Mutating a nanobody against a Sinorhizobium phage ABA sandwich protein

The target was a phage ABA sandwich domain-containing protein from Sinorhizobium, or possibly one domain of it. Its site was mostly helices and loops, mixing hydrophobic and charged side chains. All structures and outcomes here were computed rather than measured, and real binding may differ.

Target sequence: MDLQRVLKRLENADSPSRSLDAAIAEVIGWKKRVEETTDPKTGEKRVRTLWLVPAGDDVGRVPHYTSNLQDAFDLAHAIRPSQTGGCSWVDGRGTAIIGEGEYVPAPSPALALCIAALRILQSEQPRAASG

Starting binder, a 120-residue nanobody: QVQLQESGGGLVQPGGSLRLSCAASGSISYILAMGWYRQAPGKQREQVATIIGDDIKTYADSVKGRFTISRDNAKNTVYLQMNSLKPEDTAVYYCNARFIDRDGRMQESWGQGTQVTVSS

Predicted starting complex, target first:
């Protein structure tokens, strides 16, 4: 999924969600697989979604980036290690900052940190050629 | 434990090319990011290039257009293609990996470094 589109979704979100977590995961290399199986007793087909870890074939669980602060920090550290940052909350809402970036408000501290980290990643991507 | 094995450094003339490789091995569940940093004598270590996931790449301004980072999806290996080398690129180049270990914890590892020297 396009980083710019994922950021817009996060910035417009009213709450954490597994859908947002999945969008973040795809940005950083998780792969979605759809598996169809057949119940040997009934012949019914079942469809389930599996997530493969980045750069591998192992099945894993997509982290709860937008709701779990440790998962959000791991994302931020993967993008920008060894940087100054902060995360705070008031009445469940969050604010985060990384380095010299802007303070980022969000519906939760984890979501705020996710947005702050992905904004840094976006700012480091090449821009379209001038012309 | 996780080890990063670097290769490909050496001495090259200005305008020349080198290709660095770094392979990660050990107790890794999966890698979130791999990349290259460099440190010249008397200077702070600086980011050169990082790859996150499959194809999100970042570069220091001083190397954009000359260096390309890439990743072998079948291996925990990252490459740095360095073209149009300048004396200013002379430094020790360090590989870095940020990964989730088998206990589910975020870890960071560094290689021992490989010398790149661009003779003036």
């Amino acid at each position: 999924m396009d980083l710019q589109r994922v950021l817009k979704r996060l910035e417009n979100a009213d709450s954490p969600s597994r859908s947002l977590d999945a969008a973040i995961a795809e940005v950083i290399g998780w792969k979605k697989r759809v598996e169809e199986t057949t119940d040997p007793k009934t012949g019914e087909k079942r469809v389930r979604t599996l997530w493969l870890v980045p750069a591998g074939d192992d099945v894993g669980r997509v982290p709860h980036y937008t709701s779990n602060l440790q998962d959000a920090f791991d994302l931020a550290h993967a993008i920008r290690p060894s940087q100054t940052g902060g995360c705070s909350w008031v009445d469940g809402r969050g604010t985060a900052i990384i380095g010299e970036g802007e303070y980022v408000p969000a519906p939760s501290p984890a979501l705020a940190l996710c947005i702050a980290a992905l904004r840094i990643l976006q700012s480091e991507q090449p821009r379209a050629a001038s012309g | 434990q996780v080890q990063l094995q670097e290769s490909g450094g050496g001495l090259v003339q200005p305008g020349g090319s080198l290709r660095l490789s770094c392979a990660a091995s050990g107790s890794i569940s999966y890698i979130l990011a791999m990349g290259w940093y460099r440190q010249a004598p008397g200077k702070q270590r600086e980011q050169v290039a990082t790859i996150i996931g499959d194809d999100i790449k970042t570069y220091a301004d001083s190397v954009k257009g000359r260096f390309t980072i890439s990743r072998d999806n079948a291996k925990n290996t990252v490459y740095l293609q360095m073209n149009s080398l300048k004396p200013e690129d002379t430094a020790v180049y360090y590989c870095n990996a940020r990964f989730i270990d088998r206990d589910g914890r975020m870890q960071e590892s560094w290689g021992q470094g490989t010398q790149v020297t661009v003779s003036s």

Numbering runs sequentially along each chain, not by an antibody scheme. Every mutation was in the binder and was made on the current lead, the best design up to that point.

The first mutant combined Tyr30 to Trp, Ile31 to Val, Ile52 to Ser and Arg98 to Asp. It was a drop, predicted to bind far worse, with no reliable placement on the target. The binder's Tyr30 had rested on the target's Trp30, Val53 and Pro54, and its Ile52 on the target's Ile28 and Ile79. Arg98 had hydrogen-bonded to the backbone of target Ala78, which aspartate is poorly suited to do.

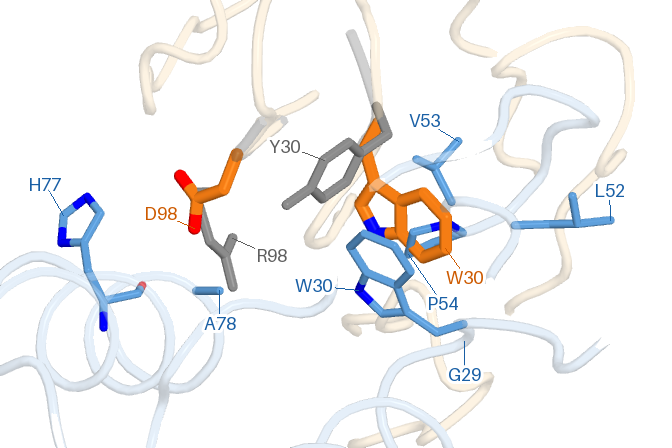
Tyr30 to Trp and Arg98 to Asp overlaid on the earlier pose near target Trp30, Pro54 and Ala78, with old side chains gray, new ones orange and target residues blue. The close-ups each come from a single predicted structure, whose polar contacts are dashed; the text follows the consensus of the predictions, so the two can differ.

Next came Ala33 to Val, Arg102 to Tyr and Met106 to Leu. On this prediction, they would make binding stronger, and the mutant became the current lead. Val33 packed against target Ala78, which alanine had only grazed, while Leu106 added Ala78 to methionine's contacts with target Asp74 and His77. Tyr102 made no lasting contact, and Ile52 lost target Ile79. Better hydrophobic cover of Ala78 was a plausible explanation.

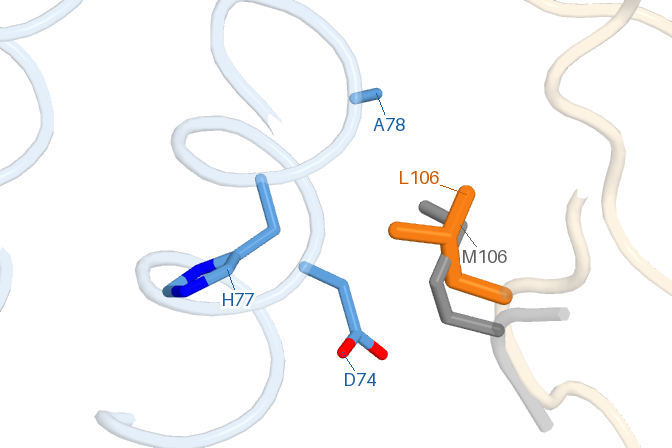
Met106 to Leu beside target Asp74, His77 and Ala78.

Tyr30 to Ala, Ile52 to Tyr and Leu106 to Ile yielded a binder expected to grip far less firmly, with no trustworthy pose. Alanine removed the ring lying on the target's Trp30, and tyrosine may have crowded the spot where Ile52 met target Ile28 and Leu121.

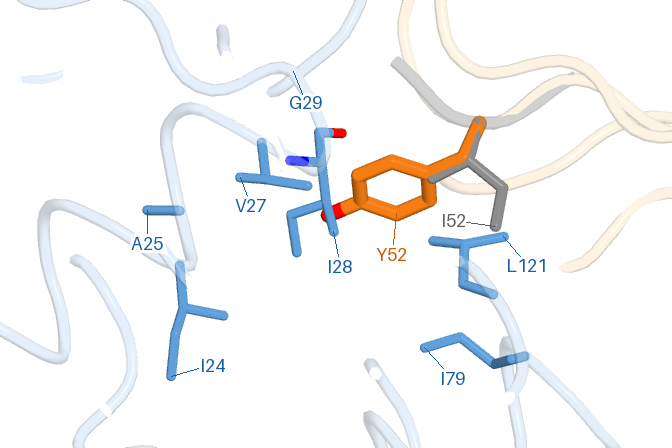
Ile52 to Tyr overlaid on the earlier pose near target Val27, Ile28 and Leu121.

With Ile52 to Leu, Asp55 to Ser and Ile56 to Leu, predicted binding stayed about level with the current lead, so none was kept. Leu52 covered the same target residues, Ile28 and Leu121. Leu56 stayed on target Val27 but traded Leu121 for Gln125, and position 55 had no stable contact either way.

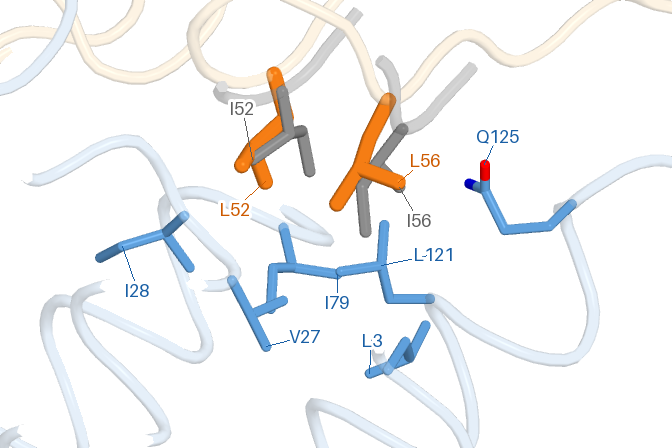
Ile52 to Leu and Ile56 to Leu near target Val27, Ile28, Leu121 and Gln125.

The mutant carrying Tyr30 to Leu, Val33 to Met and Arg98 to Leu was a drop, with far worse predicted binding and no dependable pose. Leucine could offer neither Tyr30's flat ring nor Arg98's hydrogen bond, and methionine may have been too long for Val33's place against target Ala78.

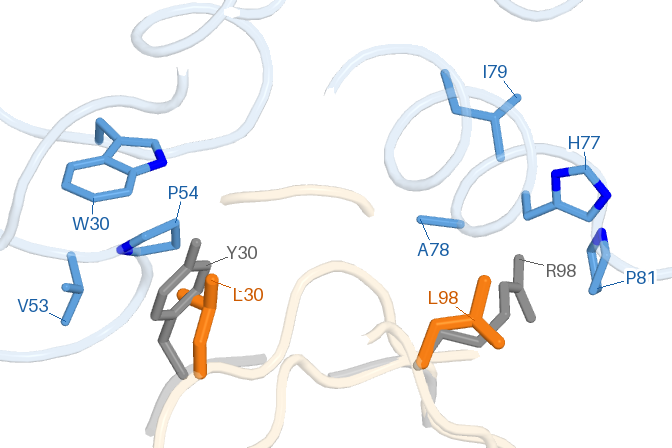
Tyr30 to Leu and Arg98 to Leu overlaid on the earlier pose near target Trp30, Pro54, Ala78 and Pro81.

Ile52 to Leu and Ile56 to Leu returned, now with Ser29 to Leu and Lys57 to Ile. The prediction was for stronger binding, and all four were carried forward. Leu52 kept isoleucine's contacts, while Leu56 reached target Gln125 as well as Val27 and Leu121. Leu29 only brushed target Val53, as serine had, and Ile57 preserved the backbone hydrogen bond to Gln125. Since the leucines at 52 and 56 had also appeared in a level mutant, they could not simply take the credit.

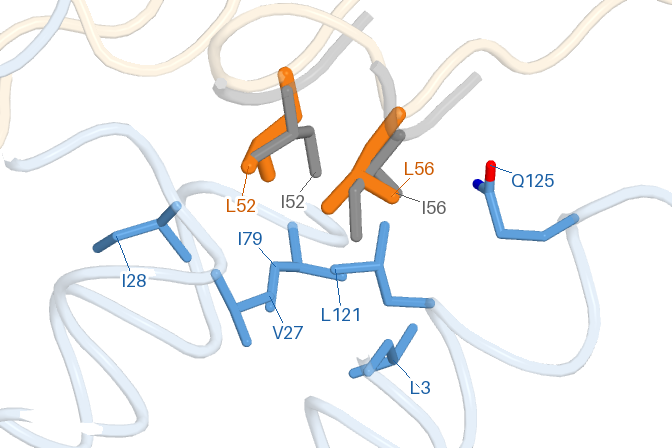
Ile52 to Leu and Ile56 to Leu beside target Val27, Ile28, Leu121 and Gln125.

Leu32 to Tyr, Arg98 to Tyr and Arg105 to Lys gave a binder predicted to hold less firmly. Tyr32 kept leucine's contacts with target Ile28 and Ala78, reached Leu75 and hydrogen-bonded to Tyr65. But Tyr98 lost the hydrogen bond to target Ala78, and Lys105 gave up arginine's packing on target Gln70 and its salt bridges with Asp71 and Asp74. Those polar losses apparently outweighed the extra packing.

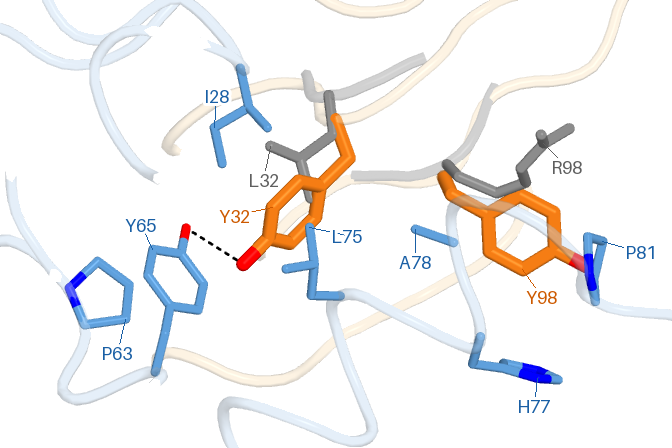
Leu32 to Tyr and Arg98 to Tyr near target Ile28, Tyr65, Ala78 and Pro81.

Tyr30 to Trp, Thr58 to Tyr and Arg98 to Tyr placed the predicted binding far below the current lead's, with no credible pose. Tyr98 had allowed a pose in the previous mutant, so suspicion fell on the added bulk at 30, against the target's Trp30, or at 58, against its Glu124.

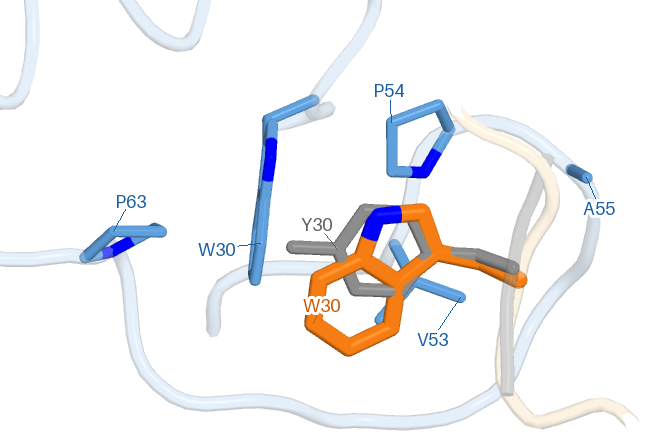
Tyr30 to Trp near target Trp30, Val53 and Pro54.

The Gly104 to Lys, Arg105 to His and Leu106 to Gly mutant was a drop, expected to bind far worse. Lys104 found no steady partner, and His105 only grazed target Asp74, forfeiting the salt bridges. Gly106 made a backbone hydrogen bond to Asp74 but had no side chain to cover target His77 and Ala78. This stretch of CDR3 seemed to need both its charge and its hydrophobic bulk.

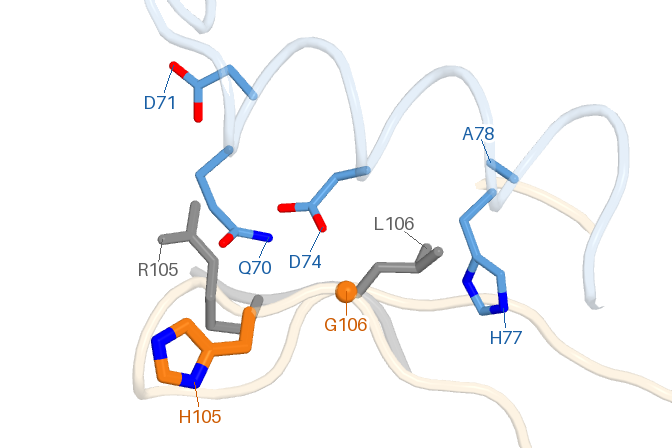
Leu106 to Gly and Arg105 to His near target Asp71, Asp74, His77 and Ala78.

According to the prediction, Leu29 to Ser, Gly104 to Arg and Leu106 to Phe would weaken binding. Ser29 still brushed target Val53, and Phe106 kept leucine's partners. Arg104, however, sat near the target's Arg61, where like charges probably repelled, and the binder's Leu52 and Leu56 both slipped off target Leu121.

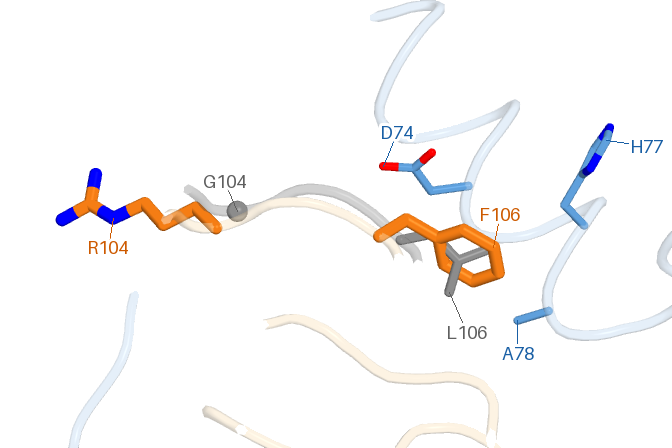
Leu106 to Phe and Gly104 to Arg, with target Asp74, His77 and Ala78.

Ile31 to Gly, Val33 to Ile and Leu52 to Asn produced a binder with a far looser predicted grip and no settled pose. Asparagine put a polar amide where leucine had met target Ile28 and Leu121, a likely mismatch. Ile31 had only skimmed target Pro54 and Ala55, but glycine may have loosened CDR1.

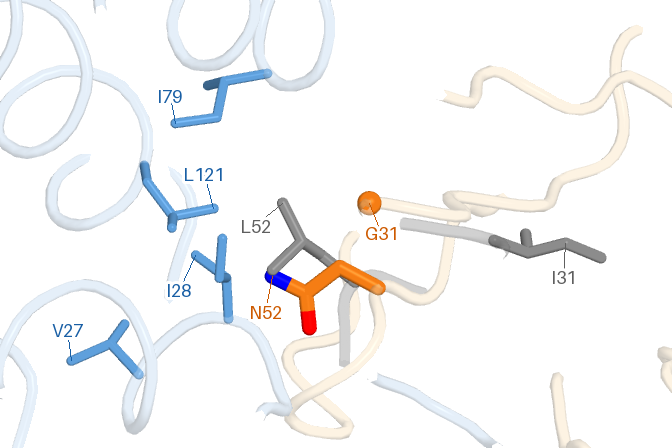
Leu52 to Asn and Ile31 to Gly overlaid on the earlier pose near target Ile28, Ile79 and Leu121.

Leu32 to Phe, Leu56 to Trp and Ile57 to Tyr ranked far below the current lead in predicted binding, again without a reliable pose. Leu32 had fitted against target Ile28 and Ala78, and Leu56 against target Val27, Leu121 and Gln125. The rings may have been too bulky together, although Tyr32 had found room earlier.

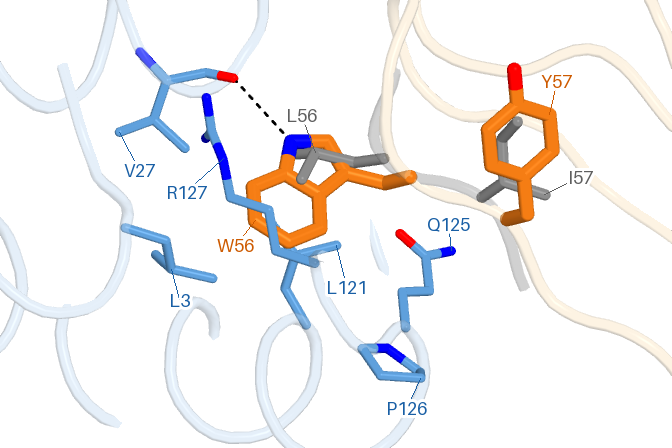
Leu56 to Trp and Ile57 to Tyr near target Val27, Leu121 and Gln125.

The Asp54 to Glu, Thr58 to His and Leu106 to Ser mutant was a drop, predicted to bind worse. Glu54 kept the salt bridge to target Lys31 and added a backbone hydrogen bond to target Ile28, while His58 stayed on target Glu124. Ser106 hydrogen-bonded to target Asp74 but left His77 and Ala78. The binder shifted, and Arg98 lost its Ala78 hydrogen bond and its contact with target Pro81. New packing elsewhere apparently did not compensate.

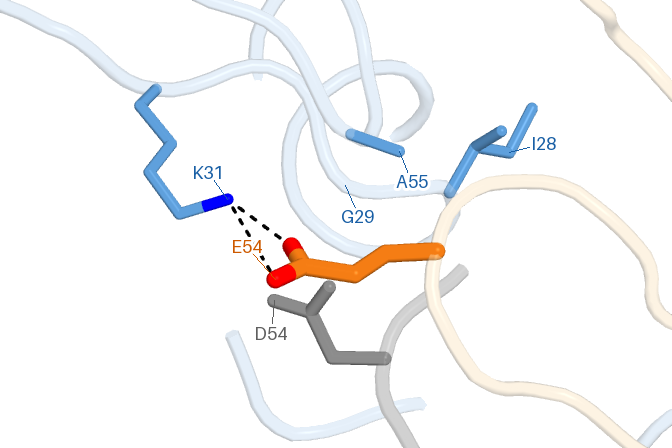
Asp54 to Glu beside target Ile28 and Lys31.

On the prediction for Ile28 to Phe, Asp55 to Ser and Phe99 to Tyr, binding would be stronger, and this mutant became the current lead. None of the new side chains touched the target steadily, so their contacts did not explain the gain. The effect may have been indirect, since Leu32 now reached target Pro54 and Leu106 made a backbone hydrogen bond to target Asp74.

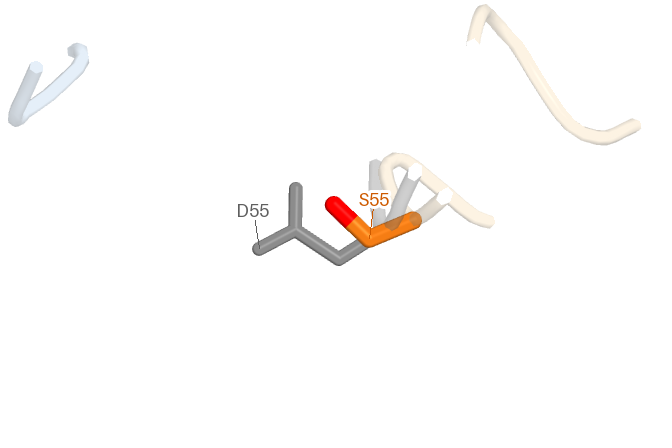
Asp55 to Ser, with no target residue near enough to be drawn.

Leu52 to Tyr, Leu56 to Thr and Arg98 to Leu yielded a binder expected to hold far less firmly, with no convincing pose. The mutations put a large ring by target Ile28, shortened the side chain covering target Val27 and Leu121, and removed the hydrogen bond donor facing target Ala78. Any of these could have been responsible.

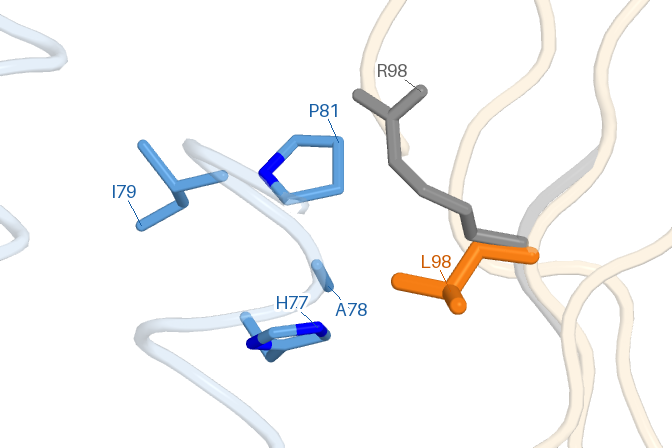
Arg98 to Leu overlaid on the earlier pose near target Ala78 and Pro81.

Asp54 to Glu, Arg98 to Lys and Leu106 to Asn put predicted binding far below the current lead's. Glu54 only grazed target Lys31, losing the salt bridge. Lys98 packed on target Ala78 and Pro81 without the hydrogen bond, and Asn106 bonded to target Asp74 but left His77 and Ala78. The unchanged Arg105 also lost its salt bridges, suggesting that these CDR3 residues depended on one another.

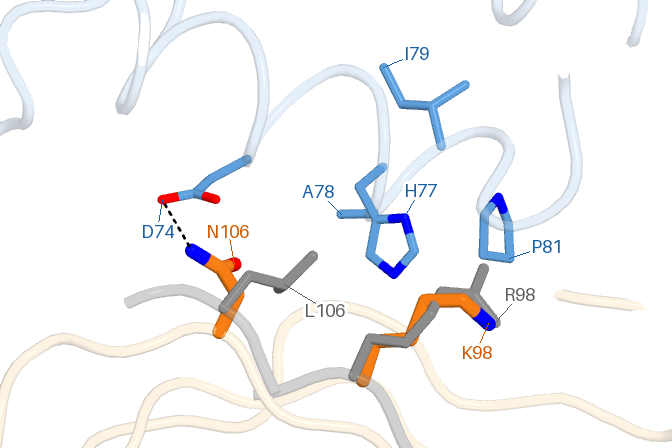
Arg98 to Lys and Leu106 to Asn near target Asp74, His77, Ala78 and Pro81.

The best design was the mutant that added Phe28, Ser55 and Tyr99, on top of the earlier Leu29, Val33, Leu52, Leu56, Ile57, Tyr102 and Leu106. It was predicted to bind far better than the start, with a confidently modelled interface.

Final sequence: QVQLQESGGGLVQPGGSLRLSCAASGSFLYILVMGWYRQAPGKQREQVATILGDSLITYADSVKGRFTISRDNAKNTVYLQMNSLKPEDTAVYYCNARYIDYDGRLQESWGQGTQVTVSS

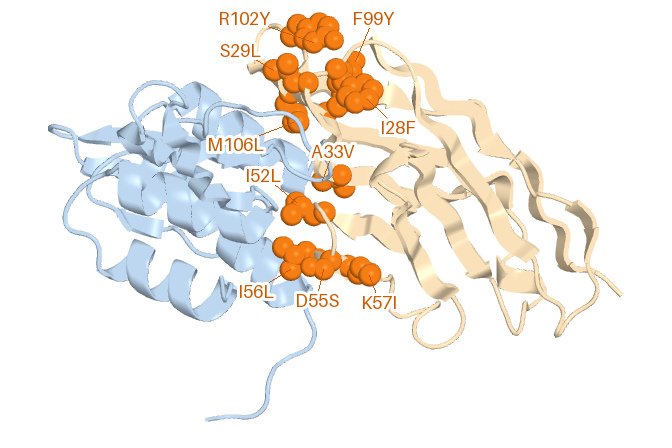
The final complex, with the target pale blue, the binder pale orange and side chains that differ from the start as orange spheres.

Because mutations always came in groups, the lessons about single positions are inferences. In CDR1 and CDR2, the predictions favored tyrosine at binder position 30, against the target's Trp30, Val53 and Pro54, and medium aliphatic side chains at 32, 52 and 56, over the target's Val27, Ile28, Ala78 and Leu121. The binder's Asp54 paired with target Lys31, and its Thr58 hydrogen-bonded to target Glu124.

In CDR3, they favored arginine at 98 for the target's Ala78 backbone, arginine at 105 for its Asp71 and Asp74, and leucine at 106 across its Asp74, His77 and Ala78. They argued against replacing Tyr30 or either arginine, even with a similar residue, and against polar or bulky side chains at 52, small or polar ones at 106, and positive charge at 104, near the target's Arg61.